# Nanobody changes at the surface of a GIY-YIG domain protein

The target is a GIY-YIG domain-containing protein from a marine sediment metagenome, possibly a single domain of it. The site consists mainly of β-strands and an adjoining loop, with a mix of charged and hydrophobic side chains.

Target sequence: MREKTFKNSPKGRSELPSRAGEYILLGKFGNEVYKGRTDNFRRKIKEHHYDKSKIFSYIKIKYGKEYNNDN

Starting nanobody: QVQLQESGGGLVQPGGSLRLSCAASGSISSISAVGWYRQTPGNQRELVATILNNGLTVYADSLKGRFTISRENAENTVYLQMNSLKPEDTAIYYCKYITTDFRRPSRNYWGQGTQVTVSS

In silico complex, binder last:
């Protein structure tokens, strides 16, 4: 089980793994904005970044073998 | 259950310095951010500074570099160094821990506050 936090910047988004797992979108002060699950962090976070209904500054992800199926 | 204890407040002359401490006890996991807020009578609590789990810091724009937040991981303690204090810094200062978890709602923990008074 791996956990990591990325900045919502062009560089930070490009460093996201193209893997399945759970994520938490965090605001500027570390507050939770949204939680979700995806089959691909890089794609999903890019979608959220361009979805103007959510403002977030950081992305915390959790991934590992248990997420590799069905998503 | 998290318990927070602030210390270091008090009366200080303009231009002086204080160092606030906030020690956390109890079971703490999944800390997202730790920070300091302040409140004057009749107003909402406002951000002073926060430090995220990855070490990034955020300060209120009005502080102009007079305050520094830091965290001692081994002691589970967060500090606020306040320099060049002004009467307008007079407030109750609260520490705040934010936890995030993938399975449960995020939680906010507040201390009881410590009074800082800047007066000649």
């Amino acid at each position: 089980m791996r956990e990591k936090t990325f900045k919502n910047s062009p560089k930070g988004r490009s460093e996201l793994p193209s893997r399945a797992g759970e994520y938490i979108l965090l605001g500027k002060f570390g507050n939770e904005v949204y939680k979700g699950r995806t089959d691909n962090f890089r794609r999903k976070i890019k979608e959220h970044h361009y979805d103007k209904s959510k403002i977030f500054s950081y992305i915390k992800i959790k991934y590992g073998k248990e997420y590799n199926n069905d998503n | 259950q998290v318990q927070l204890q602030e210390s270091g407040g008090g009366l200080v002359q303009p231009g002086g310095s204080l160092r606030l401490s906030c020690a956390a006890s109890g079971s703490i996991s999944s800390i997202s951010a730790v920070g300091w807020y302040r409140q004057t009578p009749g107003n909402q609590r406002e951000l002073v500074a926060t430090i995220l789990n990855n070490g990034l810091t955020v300060y209120a724009d009005s502080l102009k570099g007079r305050f520094t937040i830091s965290r001692e991981n081994a002691e589970n303690t967060v500090y606020l160094q306040m320099n060049s204090l002004k009467p307008e810094d007079t407030a109750i200062y609260y520490c705040k821990y934010i936890t995030t978890d993938f399975r449960r709602p995020s939680r906010n923990y507040w201390g009881q506050g410590t009074q800082v008074t800047v007066s000649s």

Numbering is sequential along each chain and follows no antibody scheme. At the start, the binder's CDR1 touches target Gly30, its CDR2 lies against target Phe29 and Tyr58, and its CDR3 reaches the strands around target Ile24.

Every structure and effect described here is computed, and none is measured. Each trial alters the best binder so far, called the parent.

## 1. Thr50Trp, Phe102Lys and Arg103Tyr

Adding Thr50Trp, Phe102Lys and Arg103Tyr is predicted to make binding far weaker. In the parent, CDR2 Thr50 rests on target Phe29, and CDR3 Phe102 sits among target Glu3, Glu22 to Ile24, and Lys60 to Lys62. The variant cannot be placed reliably. Replacing a ring with a positive charge near target lysines may be costly, but no change is isolated.

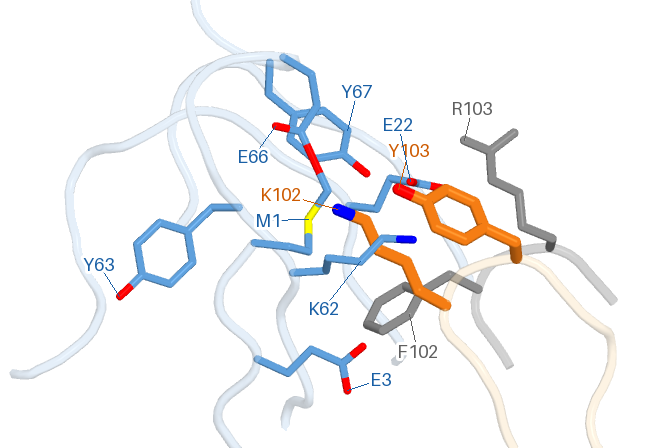
Phe102Lys and Arg103Tyr are overlaid on the parent's pose, old side chains gray and new ones orange, with target residues including Glu3, Glu22 and Lys62 in blue. Throughout, dashed lines are the polar contacts of just the one model drawn; the text counts only contacts that most of the models share.

## 2. Phe102Tyr

According to the prediction, the Phe102Tyr variant binds better than the parent. The ring keeps its packing and adds a hydrogen bond to target Glu3, while binder Arg103 no longer lies close to the like charge of target Lys62. The hydroxyl appears to suit the polar edge of this patch. The variant becomes the parent.

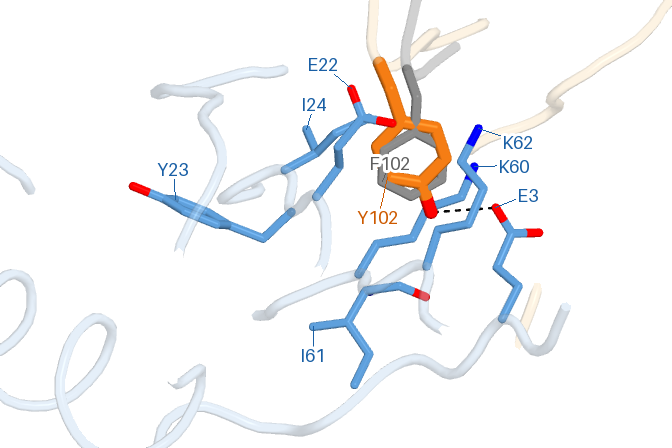
Phe102Tyr is shown with target Glu3, Glu22 to Ile24, and Lys60 to Lys62.

## 3. Thr100Met

Predicted affinity declines with Thr100Met. CDR3 Thr100 hydrogen-bonds to target Lys60, whereas methionine only packs against that lysine and target Ile24. Binder Ile98 also loses its packing against target Gly30. Nonpolar contact seems a poor exchange for the hydrogen bond, and the parent stays.

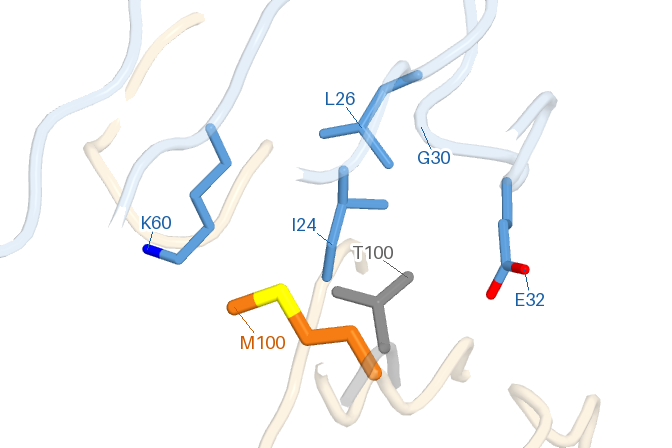
Thr100Met is shown with target Ile24, Leu26, Gly30, Glu32 and Lys60.

## 4. Asn54Leu and Leu56Asp

In this model, Asn54Leu and Leu56Asp appear to leave the nanobody better at binding. In CDR2, position 54 extends its contact from target Thr5 to Lys7 and Tyr58. Binder Asp56 keeps leucine's packing against target Tyr58, adds a hydrogen bond to it, and forms a salt bridge with target Lys7. A carboxylate complements both partners, although this trial cannot divide the credit. Both changes carry forward.

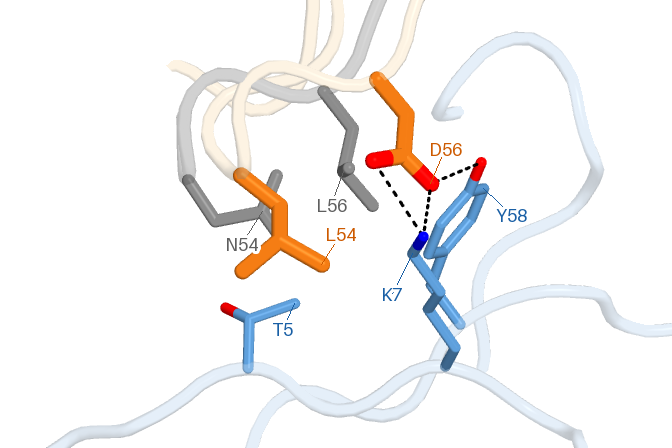
Asn54Leu and Leu56Asp are shown with target Thr5, Lys7 and Tyr58.

## 5. Ile98Glu and Tyr102Leu

The computed outcome of Ile98Glu with Tyr102Leu is a large loss of binding. The parent's Ile98, in CDR3, only grazes the target loop from Phe29 to Asn31. Its Tyr102 packs broadly and hydrogen-bonds to target Glu3 and the Ile61 backbone. The variant gives no dependable complex, so either the lost ring or the new charge could be responsible. Neither change is kept.

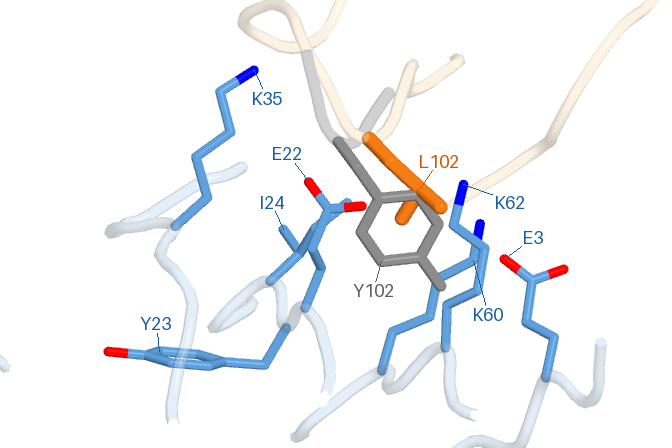
Tyr102Leu is overlaid on the parent's pose near target Glu3, Ile24, Lys60 and Lys62.

## 6. Ser32Leu and Leu52Gln

Against the parent, the variant with Ser32Leu and Leu52Gln ranks far lower for predicted binding. In the parent, CDR1 Ser32 hydrogen-bonds to the backbone of target Gly30, and CDR2 Leu52 leans on target Tyr58. The changes remove a hydroxyl and make a hydrophobic contact polar. Either might matter, but the variant's placement is uncertain. The parent stays.

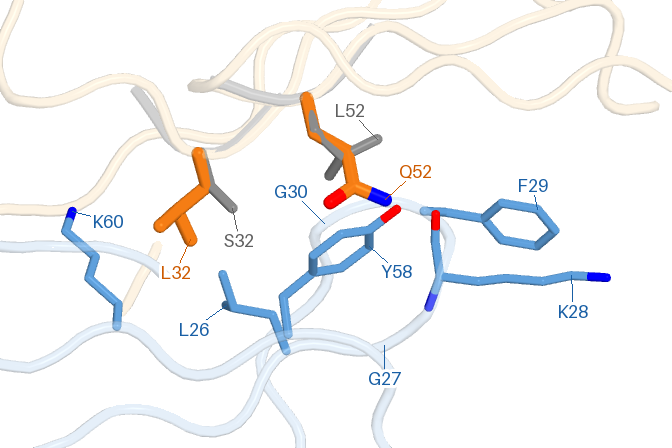
Ser32Leu and Leu52Gln are overlaid on the parent's pose near target Leu26 to Gly30 and Tyr58.

## 7. Asp56Leu and Tyr102Phe

Introducing Asp56Leu and Tyr102Phe is expected to weaken binding. Both reversions keep most of their packing but give up polar bonds, to target Lys7 and Tyr58 in one case and target Glu3 and Ile61 in the other. Binder Arg103 again nears target Lys62, and some packing is lost elsewhere. The missing polar bonds plausibly contribute, and both changes are dropped.

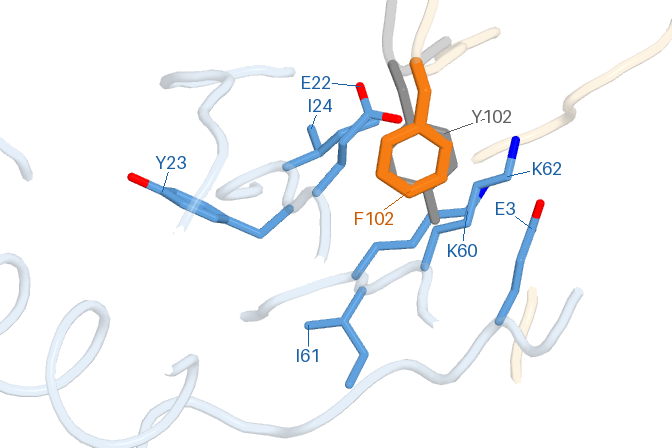
Tyr102Phe is shown with target Glu3, Glu22 to Ile24, and Lys60 to Lys62.

## 8. Ser32Gln

The prediction has the Ser32Gln variant binding worse than the parent. Glutamine reaches target Leu26 but loses the hydrogen bond to the target Gly30 backbone. A short polar side chain probably fits this spacing better, and the binder keeps Ser32.

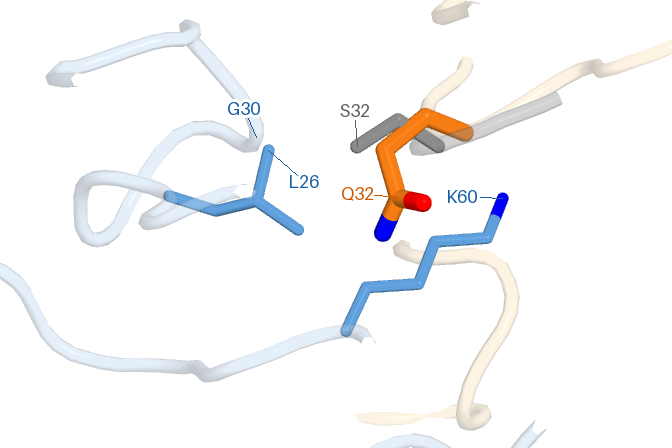
Ser32Gln is shown with target Leu26, Gly30 and Lys60.

## 9. Leu52Ile, Leu54Asn and Asp56Leu

With Leu52Ile, Leu54Asn and Asp56Leu, modelled affinity falls below the parent's. Binder Ile52 adds contact with target Phe29, while binder Asn54 touches only target Thr5. Leucine at 56 lies against target Lys7 and Tyr58 without aspartate's polar bonds, a loss that may outweigh the new packing. The parent is unchanged.

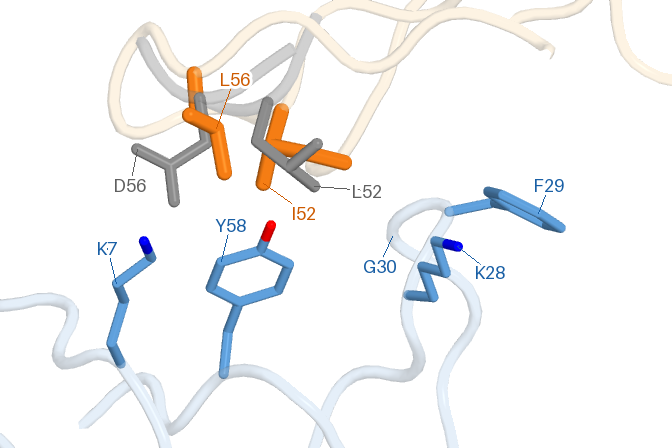
Leu52Ile and Asp56Leu are shown with target Lys7, Lys28 to Gly30, and Tyr58.

## 10. Ala33Val, Leu54Val and Asp101Gly

As modelled, Ala33Val, Leu54Val and Asp101Gly leave the nanobody much worse at binding. CDR1 Val33 presses on target Gly30, which alanine only brushes. Binder Ser32 loses its bond to that glycine, and binder Thr50 leaves target Phe29, so the added bulk may displace the loop.

Binder Val54 retains only target Thr5. CDR3 Gly101 keeps the backbone bond to target Lys35 but may loosen its own loop. These effects cannot be separated, and no change is kept.

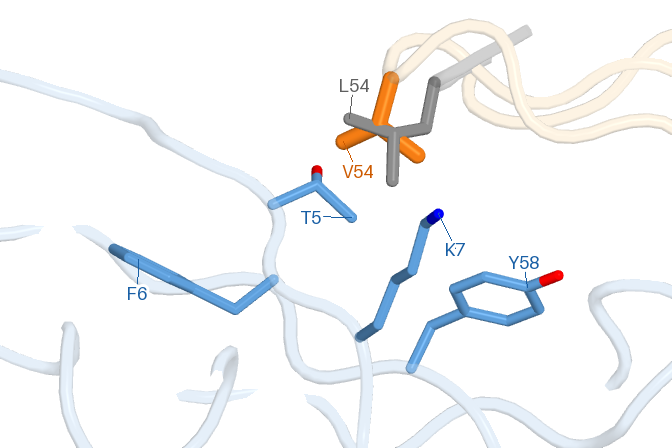
Leu54Val is shown with target Thr5, Phe6, Lys7 and Tyr58.

## 11. Leu54Glu and Tyr102Phe

The predicted outcome of Leu54Glu with Tyr102Phe is no real change in binding. Binder Glu54 trades packing against target Lys7 and Tyr58 for a hydrogen bond to target Thr5. Binder Phe102 keeps the ring contacts without the hydroxyl's bonds, and binder Ile98 and Thr100 gain packing against target Asn31 and Leu26, respectively. Gains and losses may cancel. The parent stays.

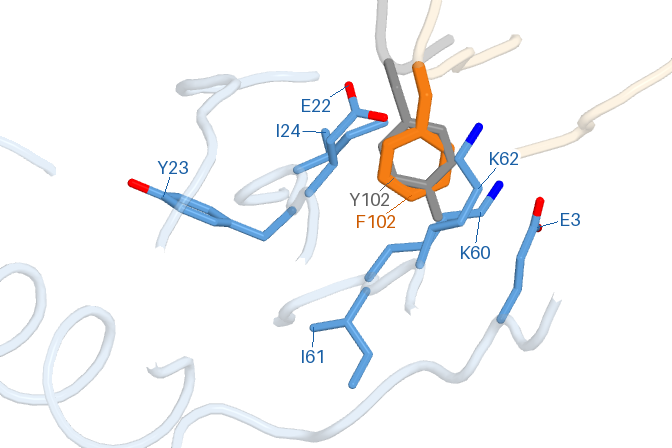
Tyr102Phe is shown among target residues including Glu3, Ile24 and Ile61.

## 12. Leu52Ile, Asp56Leu and Ile98Thr

The variant carrying Leu52Ile, Asp56Leu and Ile98Thr ranks below the parent for computed binding. Binder Ile52 again reaches target Phe29, and binder Asn53 gains a hydrogen bond to target Thr5, while position 98 remains peripheral. As in trials 7 and 9, leucine at 56 forfeits the polar bonds to target Lys7 and Tyr58, suggesting a shared cause. The changes are dropped.

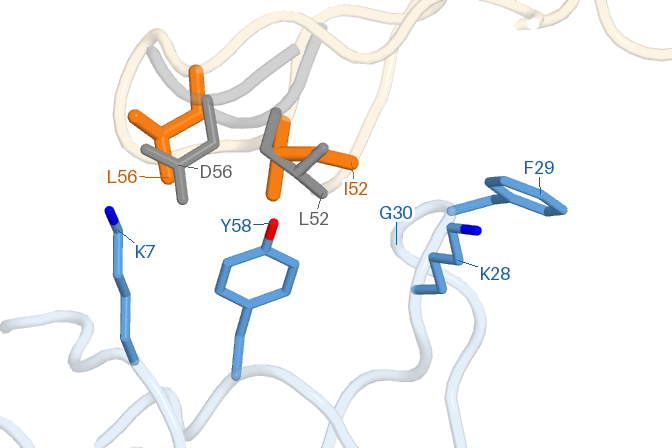
Leu52Ile and Asp56Leu are shown near target Lys7, Phe29 and Tyr58.

## 13. Asp56Ala

Adding Asp56Ala alone is predicted to make binding far weaker. No reliable complex emerges, but alanine cannot form aspartate's salt bridge to target Lys7 or its hydrogen bond to target Tyr58. It also offers less packing surface than leucine, which may explain the steeper decline. The binder keeps Asp56.

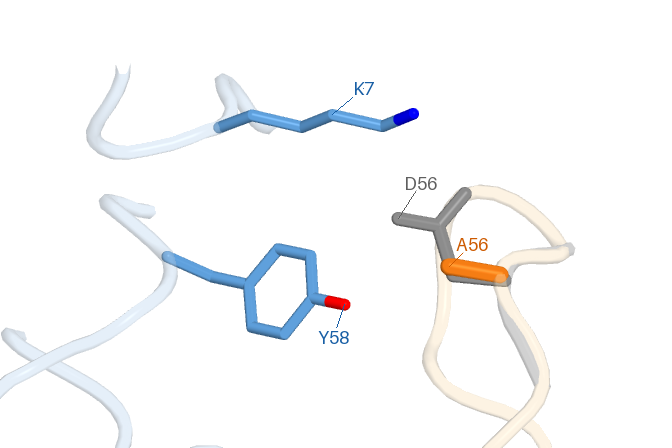
Asp56Ala is overlaid on the parent's pose beside target Lys7 and Tyr58.

## 14. Leu54Arg and Arg104Lys

According to the prediction, the variant with Leu54Arg and Arg104Lys binds far worse than the parent. Binder Leu54 touches target Lys7, so arginine there may be repelled. CDR3 Arg104 makes a backbone hydrogen bond to target Lys35, which lysine could in principle preserve. Without a trustworthy placement the cause remains open, and the parent stays.

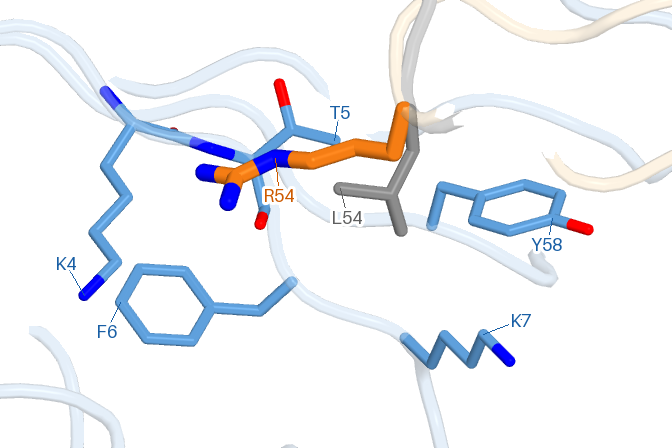
Leu54Arg is overlaid on the parent's pose near target Lys4 to Lys7 and Tyr58.

## 15. Tyr102Phe and Arg103Gly

Computed affinity with Tyr102Phe and Arg103Gly is about level with the parent's. The ring stays packed but loses its hydrogen bonds. Glycine removes both a salt bridge to target Glu22 and a like-charge approach to target Arg37. Binder Leu52 and Thr100 gain contacts, including a backbone hydrogen bond from the latter to target Lys60, which may compensate. Neither change carries forward.

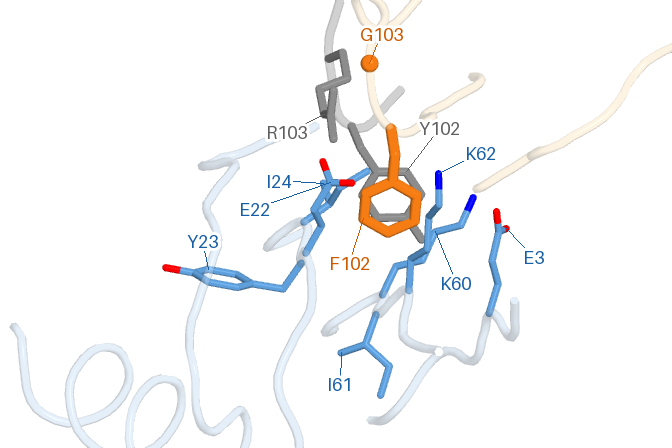
Tyr102Phe and Arg103Gly are shown with target Glu3, Glu22 to Ile24, and Lys60 to Lys62.

## 16. Tyr102Arg

In this model, Tyr102Arg appears to leave the nanobody far worse at binding. A broadly packed ring gives way to a flexible, positive side chain, and the variant finds no convincing fit. Repulsion from target Lys60 and Lys62 may contribute, but loss of the ring would also fit the lysine and leucine variants. The binder keeps Tyr102.

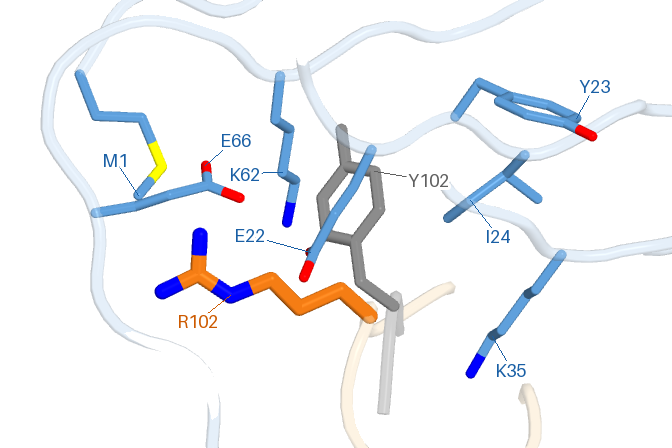
Tyr102Arg is shown with target residues including Glu22 to Ile24, Lys35 and Lys62.

## 17. Ile31Val, Leu52Ile and Leu54Asn

The predicted outcome of Ile31Val, Leu52Ile and Leu54Asn is a gain in binding. Binder Ile52 touches target Phe29 as well as Tyr58, and binder Asn54 keeps target Thr5 and Tyr58 but leaves Lys7. Binder Asn53 gains a hydrogen bond to target Thr5, while binder Ser32 and Val58 gain packing against target Leu26 and Lys28, respectively.

CDR1 position 31 has no lasting target contact before or after, so contacts cannot explain any effect it has. Apart from that position, the variant differs from trial 9 only in retaining Asp56, which again suggests that the aspartate matters. All three changes are kept.

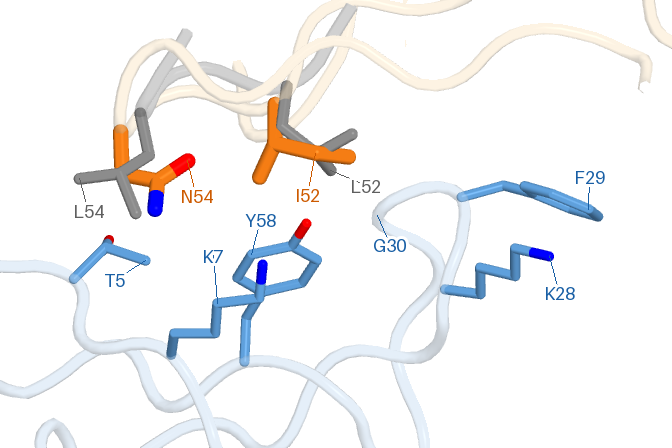
Leu52Ile and Leu54Asn are shown with target Thr5, Lys7, Lys28 to Gly30, and Tyr58.

## The final design and what the target favors

The best design comes from trial 17 and carries Ile31Val, Leu52Ile, Leu56Asp and Phe102Tyr, with position 54 back at asparagine. Its predicted binding is far better than the starting design's, and confidence in the modelled interface is moderate.

Final nanobody: QVQLQESGGGLVQPGGSLRLSCAASGSISSVSAVGWYRQTPGNQRELVATIINNGDTVYADSLKGRFTISRENAENTVYLQMNSLKPEDTAIYYCKYITTDYRRPSRNYWGQGTQVTVSS

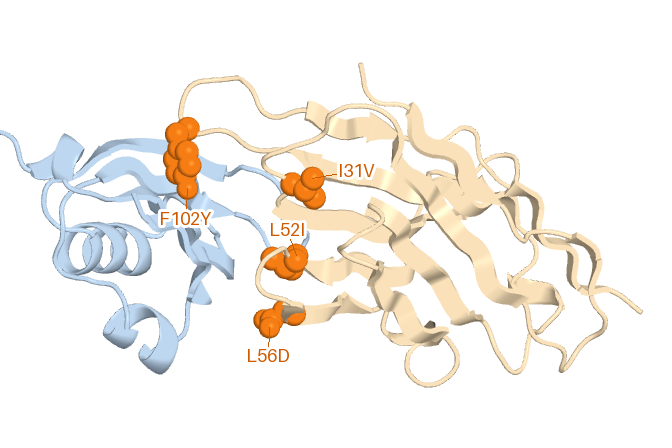
The final complex is shown with the target pale blue, the binder pale orange and side chains that differ from the start as orange spheres.

The predictions favor two main anchors on the binder. One is an aromatic ring at 102, set against the target strands around Ile24 and Ile61. Tyrosine outperforms phenylalanine in the direct comparison, although phenylalanine holds level in some combinations. The other is aspartate at 56, paired with target Lys7 and Tyr58.

Around these, the predictions favor small hydroxyl side chains at binder positions 32 and 100, for hydrogen bonds to target Gly30 and Lys60. Combined changes also suggest a hydrophobic residue at 52, between target Phe29 and Tyr58. Binder position 54 appears to tolerate asparagine, leucine or glutamate, and Arg103 seems replaceable.

The changes to avoid, on these predictions, are removing the ring at 102, removing the carboxylate at 56, and placing longer side chains at 32 or 100. Extra bulk at 33 and positive charge at 54 are also suspect, though each is tested only alongside other changes.